# Side-chain swaps in a minibinder against a DUF2513 protein

A phenylalanine on a helix of the target meets two binder helices at once, close to a loop proline and a run of lysines. The target is a DUF2513 domain-containing protein from Methanosarcinaceae, and the binder has 80 residues. All structures and binding effects here are computed, not measured.

Target sequence: MNGEYIFDSRKWFLIELLSCLGKIRGITKLQKVVFLGQEELELPKLFQFDEYHYGPYSWDLSDILEDMIITGFVSEKIEYHDDGVIYTYSLANNALEEAGKIGVYIPEGKKHMLIKYSKLPMFAISEFVYQKFVHEGVTS

Starting binder: MTLAEAAVDVVENASDKTQDKLEEKESELDDPADTVVLLIALAGEEKGQEPSEALKEYLEENKDILPDAFLKAVKKEIFQ

Structure prediction before any mutation:
């Protein structure tokens, strides 16, 4: 069961990514970080992005993240605030032990840029995604 | 320099503490310029600067290349 789960390249990519980031706030920002990783940093195009109201979006990424939460590889922290709910994603402890191994999908030299993207305010990362999606003609 | 580029500039040296405070407040801010103002003020606080001092310093260093929306937001924050 766990061995079959681990063979999925997209799940291994998310383990590498979340290990690199530590944590990330919100599915929308995760979508944008992965998009820029594929289109700006030339990471393997494991996820297909479609055009949506709020920019490019990958349903596969959302489905895989949900599956990894359900199966216990990704931790979803929920914080309730007066003005809404904040979701934060990170690796569960057992996945952290696996994530320290050789980087297969994310070259060491590109990890800094992914971390920077994940720390940007939503408006800023959205601007860079928009510029890449519209001006470069990038589609999934 | 765009507001997004200003955000990149400030974020490169921001601590996890500054990042956490920004993310807590970000949903309350509708204007990207206000978000950048908050980020600069929080980063300045880590260096022991008052928010208005950090904003004035950033403005002095960058005033000729900053967007009008940012300049307006900085003046609003300093004079309130």
């Amino acid at each position: 069961m766990n061995g079959e789960y681990i063979f999925d390249s997209r799940k291994w990519f998310l383990i590498e990514l979340l290990s690199c980031l530590g944590k990330i706030r919100g599915i929308t920002k995760l979508q944008k970080v992965v998009f820029l990783g594929q289109e700006e940093l030339e990471l393997p195009k494991l996820f297909q992005f479609d055009e949506y109201h709020y920019g490019p979006y990958s349903w596969d990424l959302s489905d895989i993240l949900e599956d990894m939460i359900i199966t216990g590889f990704v931790s979803e922290k929920i914080e309730y605030h007066d003005d809404g709910v904040i979701y934060t994603y990170s690796l569960a402890n057992n996945a952290l032990e696996e994530a320290g191994k050789i980087g297969v999908y994310i070259p060491e030299g590109k990890k800094h840029m992914l971390i920077k993207y994940s720390k940007l305010p939503m408006f800023a990362i959205s601007e860079f995604v928009y510029q890449k999606f519209v001006h470069e003609g990038v589609t999934s | 320099m765009t507001l997004a580029e200003a955000a990149v500039d400030v974020v490169e040296n921001a601590s996890d503490k500054t990042q956490d405070k920004l993310e807590e407040k970000e949903s309350e801010l509708d204007d990207p310029a206000d978000t950048v103002v908050l980020l600069i003020a929080l980063a300045g606080e880590e260096k022991g600067q008052e928010p208005s001092e950090a904003l004035k310093e950033y403005l002095e260093e960058n005033k000729d290349i900053l967007p009008d929306a940012f300049l307006k937001a900085v003046k609003k924050e300093i004079f309130q």

Each trial swaps binder residues in the template, the best design so far.

## Trial 1: Ser27Lys

Against the target, Ser27Lys makes for an essentially unchanged binder in prediction. Serine, in helix 2, hydrogen-bonds to target Asp83, whereas lysine only grazes Asp83, Val85 and Ile86. Target Arg25 gains a salt bridge to binder Asp20 and loses a hydrogen bond to the Glu23 backbone. The template stays.

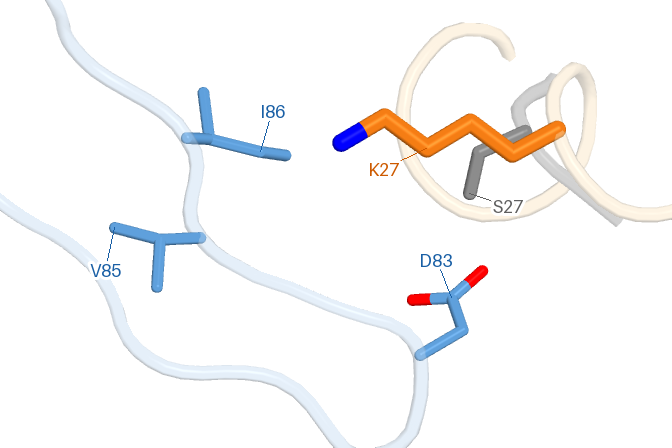
Ser27Lys near target Asp83, Val85 and Ile86, with the old side chain gray, the new one orange and target residues blue. Here and below, any dashes link polar atoms that lie close in one sampled model; the description keeps to bonds found in a majority of the models.

## Trial 2: Glu26Asp

Here is the call for Glu26Asp: predicted binding is flat. The shorter acid in helix 2 stops packing against target Met122 but still touches Pro121 and hydrogen-bonds to the Met122 backbone. Those contacts seem sufficient, and the template is unchanged.

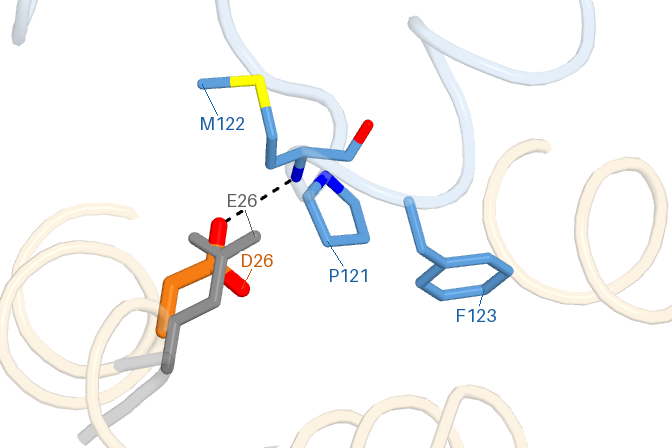
Glu26Asp beside target Pro121, Met122 and Phe123.

## Trial 3: Ser27Asp

For Ser27Asp, the computed binding outlook is likely neutral. The hydrogen bond to target Asp83 gives way to a salt bridge with Arg25, while binder Glu23 loses its bridge to target Lys29. Position 27 apparently tolerates either charge. Serine stays.

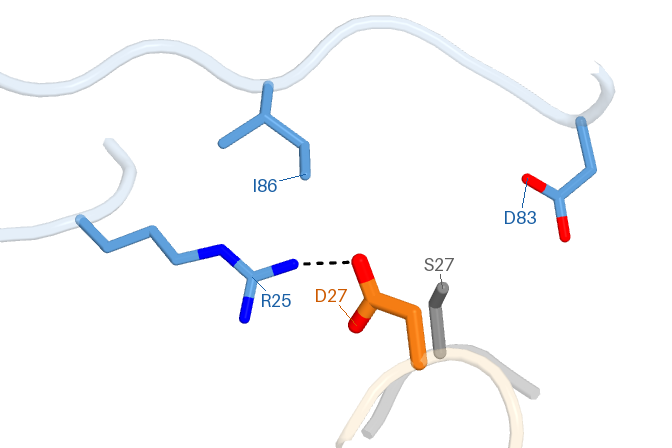
Ser27Asp with target Arg25, Asp83 and Ile86.

## Trial 4: Leu3Phe+Glu5Arg

Leu3Phe+Glu5Arg is predicted to give a far poorer binder than the template. In helix 1, Leu3 originally rests on target Phe123 and Glu5 brushes Phe128. The variant has no reliable docked arrangement, so added bulk and reversed charge cannot be told apart as causes. Both swaps are dropped.

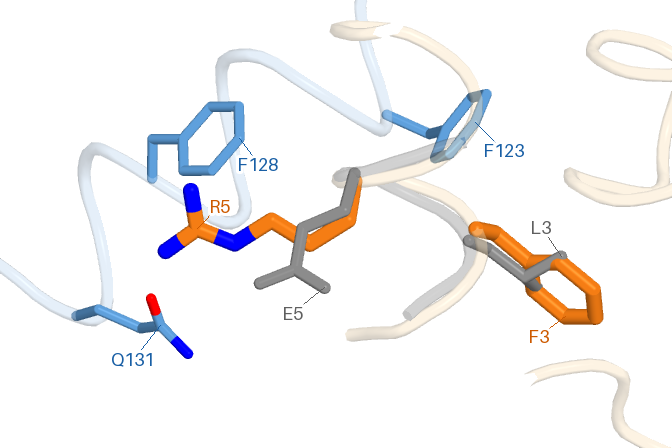
Leu3Phe+Glu5Arg with target Phe123, Phe128 and Gln131.

## Trial 5: Val8Leu

The modelled outcome of Val8Leu is a gain in binding. Valine, in helix 1, touches target Leu120 and Phe128. Leucine keeps both, reaches Lys116 and Tyr117, and adds a backbone hydrogen bond to Lys116. Binder Glu5 also settles against target Phe128, and binder Val11 against Lys116. The longer nonpolar side chain probably fills this patch better, and Leu8 joins the template.

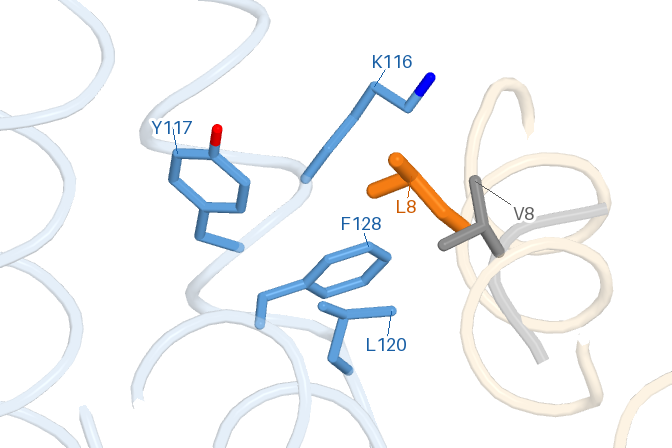
Val8Leu among target Lys116, Tyr117, Leu120 and Phe128.

## Trial 6: Gln19Tyr

Against the target, Gln19Tyr makes for a worse binder in the model. Tyrosine in helix 2 still leans on target Lys119 but lacks glutamine's hydrogen bond to its backbone. Binder Ala14 loses its backbone bond to Lys119, and Leu8 loses both its bond to target Lys116 and its contact with Tyr117. These wider losses suggest the ring crowds the interface. It is not kept.

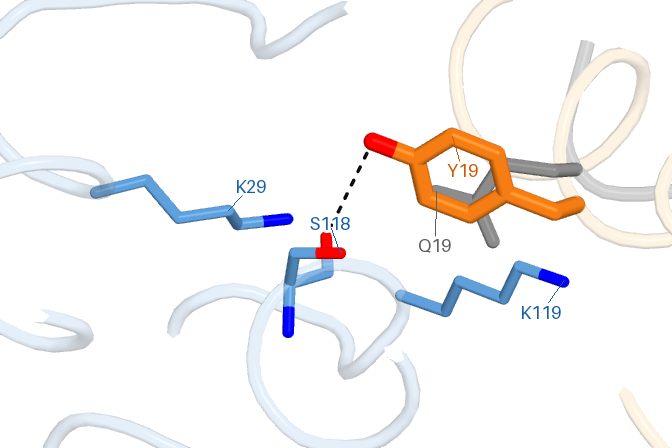
Gln19Tyr near target Lys29, Ser118 and Lys119.

## Trial 7: Glu26Lys+Thr35Glu

Here is the call for Glu26Lys+Thr35Glu: expected binding is down. Lys26 gives up target Pro121 and the bond to the Met122 backbone, an NH group that suits an acid but not an amine. Glu35, in helix 3, keeps target Phe123 but leaves Pro121, as does binder Ala7. Uncovering the proline may be the cost, though neither swap is isolated. The template stands.

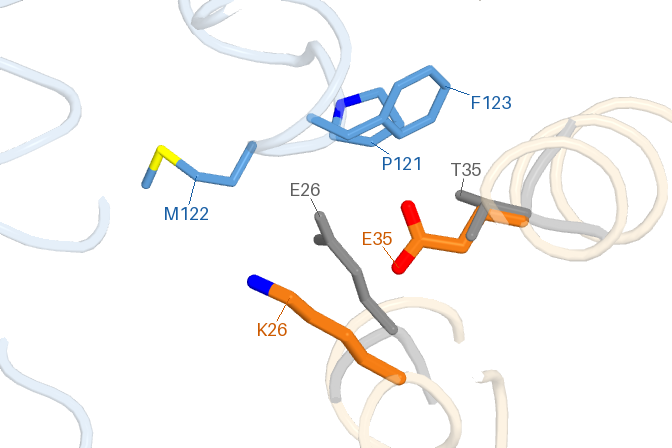
Glu26Lys+Thr35Glu around target Pro121, Met122 and Phe123.

## Trial 8: Leu8Val+Ala41Glu

For Leu8Val+Ala41Glu, the predicted binding outlook is likely negative. Valine retreats to target Leu120 and Phe128, losing Lys116 and Tyr117. Position 41, in helix 3, makes no lasting target contact in either form. Trial 5 makes the shorter valine a plausible cause, although Glu41 could affect the fold. Neither swap is retained.

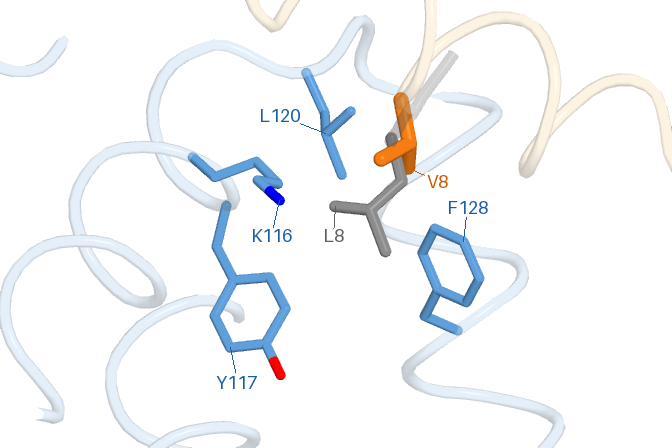
Leu8Val with target Lys116, Tyr117, Leu120 and Phe128.

## Trial 9: Gln19Ala+Ile65Asn

Gln19Ala+Ile65Asn gives what is likely a better binder than the template, by computation. Alanine still packs against target Lys119, without glutamine's hydrogen bond. Binder Asp16 picks up a salt bridge to that lysine, while Leu8 loses its backbone bond to target Lys116. Loop position 65 stays clear of the target. This trial alone cannot divide the credit, and both swaps enter the template.

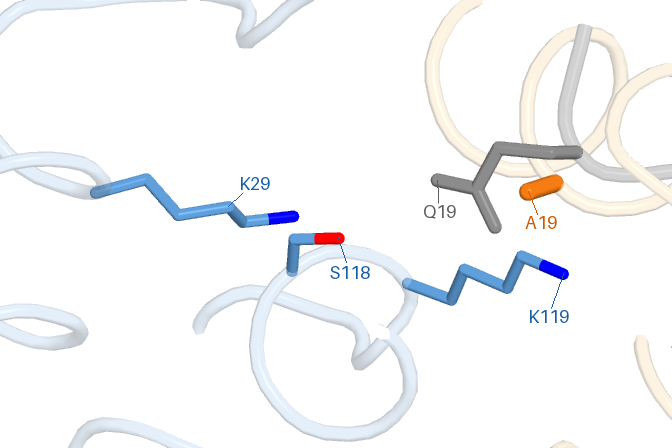
Gln19Ala near target Lys29, Ser118 and Lys119.

## Trial 10: Leu22Ile+Glu26Val

The predicted outcome of Leu22Ile+Glu26Val is a large loss of binding. In helix 2, Leu22 covers target Pro121, but isoleucine has no stable target contact. Val26 touches the proline yet cannot hydrogen-bond to the Met122 backbone. Target Lys119 loses binder Val11, Ala14 and Asp16, gaining Asp20 instead. Both new side chains are beta-branched and may also strain the helix. The pair is discarded.

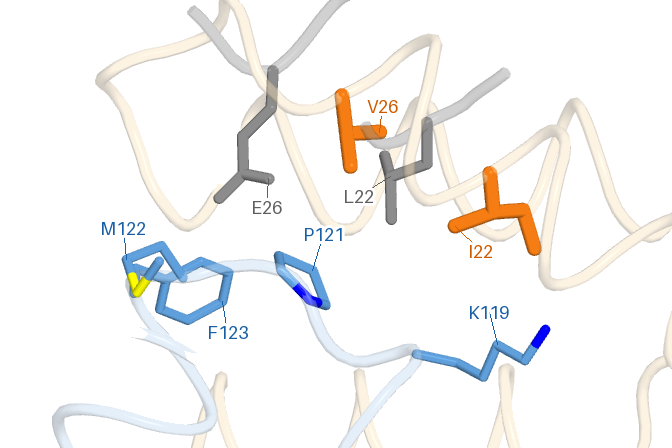
Leu22Ile+Glu26Val with target Lys119, Pro121, Met122 and Phe123.

## Trial 11: Ala19Gln

Against the target, Ala19Gln makes for a worse predicted binder. Glutamine restores the hydrogen bond to the target Lys119 backbone, but binder Asp16 loses its salt bridge to that lysine. Because Asn65 remains, this isolates the benefit of Ala19. With both glutamine and tyrosine doing worse, small size seems to matter more than the hydrogen bond. Alanine stays.

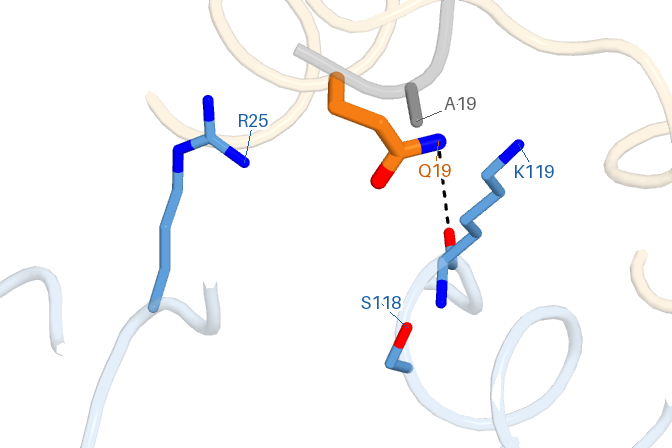
Ala19Gln with target Arg25, Ser118 and Lys119.

## Trial 12: Leu8Arg+Glu24Met

Here is the call for Leu8Arg+Glu24Met: modelled binding is sharply down. In the template, Leu8 nestles against target Lys116, Leu120 and Phe128, while Glu24 in helix 2 only skims Arg25. The variant cannot be placed with confidence. A positive charge in a nonpolar patch beside a lysine is a plausible problem, but Met24 may contribute. Both are dropped.

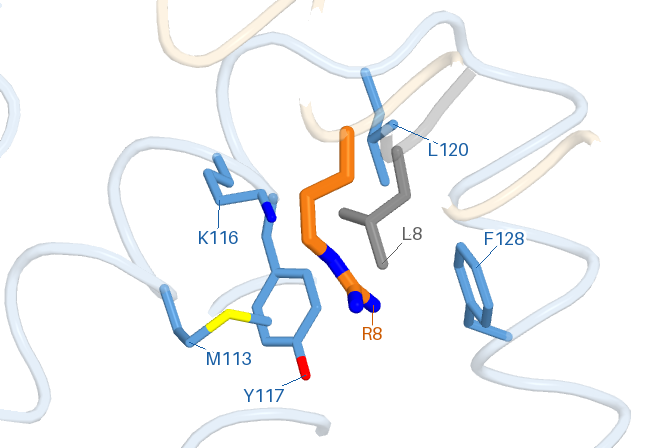
Leu8Arg laid onto the earlier design's pose, with target Met113, Lys116, Tyr117, Leu120 and Phe128.

## Trial 13: Leu22Phe

For Leu22Phe, the computed binding outlook is likely negative. Phenylalanine meets target Pro121 as leucine does, and binder Leu39 joins it there. Binder Glu23 trades its salt bridge with target Arg25 for a backbone hydrogen bond. The contacts do not clearly explain the decline, though the ring may fit less well. Leucine stays.

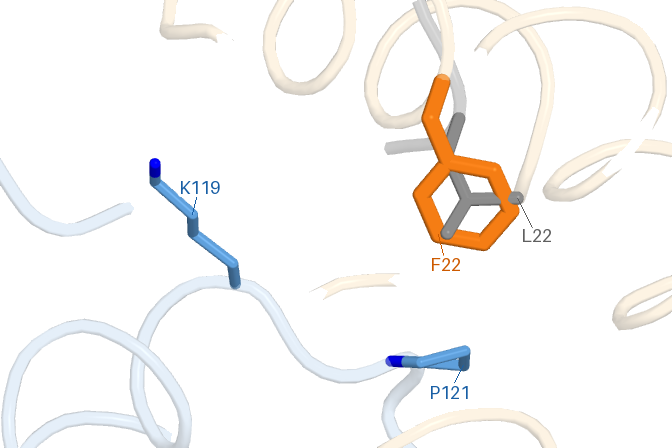
Leu22Phe beside target Lys119 and Pro121.

## Trial 14: Leu22Asp

Leu22Asp is expected to give a much poorer binder than the template. Leucine's cover for target Pro121 is replaced by a short acid, and no dependable binding position emerges. Burying a charge there is probably costly. Together with trial 13, this suggests that both nonpolar character and shape matter. The template holds.

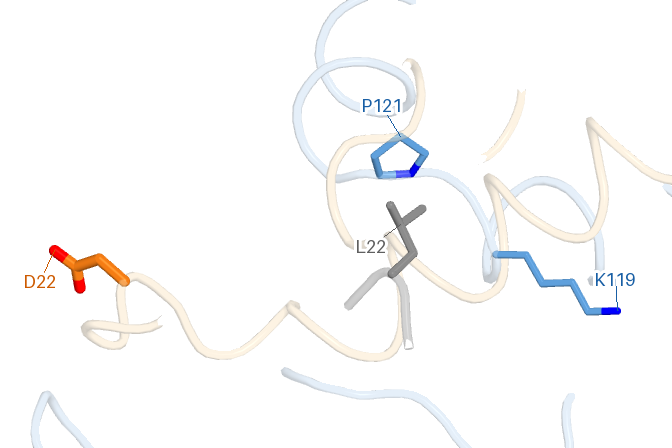
Leu22Asp laid onto the earlier design's pose, near target Lys119 and Pro121.

## Trial 15: Glu12Val+Glu24Val

The predicted outcome of Glu12Val+Glu24Val is a loss of binding. Val12, in helix 1, still lies against target Lys116 but cannot form glutamate's salt bridge. Val24 loses a faint touch on target Arg25. Removing two acids facing basic residues plausibly hurts, though their shares are unknown. Both glutamates stay.

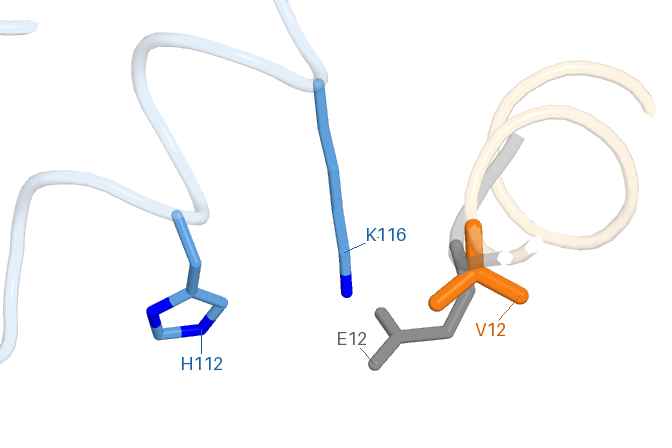
Glu12Val near target His112 and Lys116.

## Trial 16: Ala14Ile+Thr35Val

Against the target, Ala14Ile+Thr35Val makes for a better binder in prediction. Loop residue 14 keeps its backbone hydrogen bond to target Lys119, and residue 35 still packs against Pro121 and Phe123. These unchanged contacts do not explain the gain. Valine replaces threonine's hydroxyl with a methyl, which may suit the two rings, but Ile14 could also help. Both are carried forward.

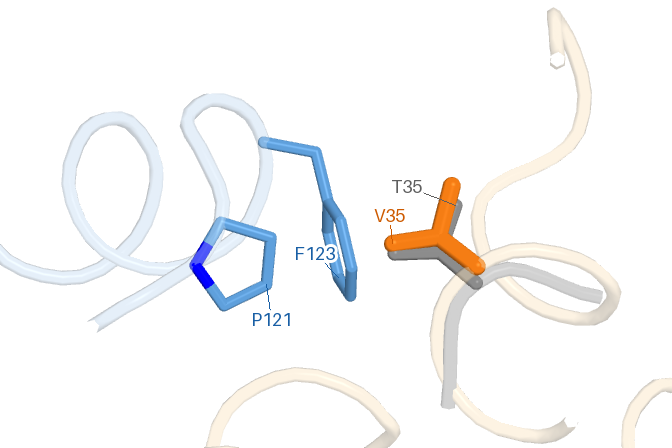
Thr35Val against target Pro121 and Phe123.

## The final design

The best design carries Val8Leu+Ala14Ile+Gln19Ala+Thr35Val+Ile65Asn. It is predicted to bind far better than the starting binder, with a confidently modelled interface.

Final binder: MTLAEAALDVVENISDKTADKLEEKESELDDPADVVVLLIALAGEEKGQEPSEALKEYLEENKDNLPDAFLKAVKKEIFQ

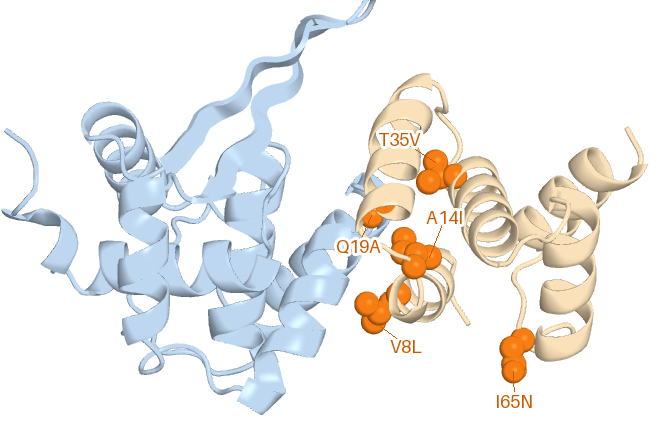
The whole final complex, with the target pale blue, the binder pale orange and side chains that differ from the start as orange spheres.

## What this target wants

The predictions favor a nonpolar center. Binder Leu8 spans target Lys116, Tyr117, Leu120 and Phe128, supported by binder Ala4 and Val11. Binder Ala7, Leu22 and Val35 cover target Pro121, while Leu3, Pro32, Val35 and Val36 surround Phe123. The clearest preferences are leucine at binder positions 8 and 22 and a small alanine at 19. Ile14 and Val35 are supported only as a pair.

Around that center, the favored design sets acids against the target's bases: binder Glu12 with Lys116, Asp16 with Lys119, Asp20 with Lys23, and Glu23 with Arg25 and Lys29. At binder position 26, either acid can bond to the target Met122 backbone, and position 27 is permissive.

The predictions argue against valine at binder position 8, larger residues at 19, and a ring or an acid at 22. Paired swaps also advise caution over charges at 8 or 35, removing the acids at 12 or 26, and combining Leu3Phe with Glu5Arg.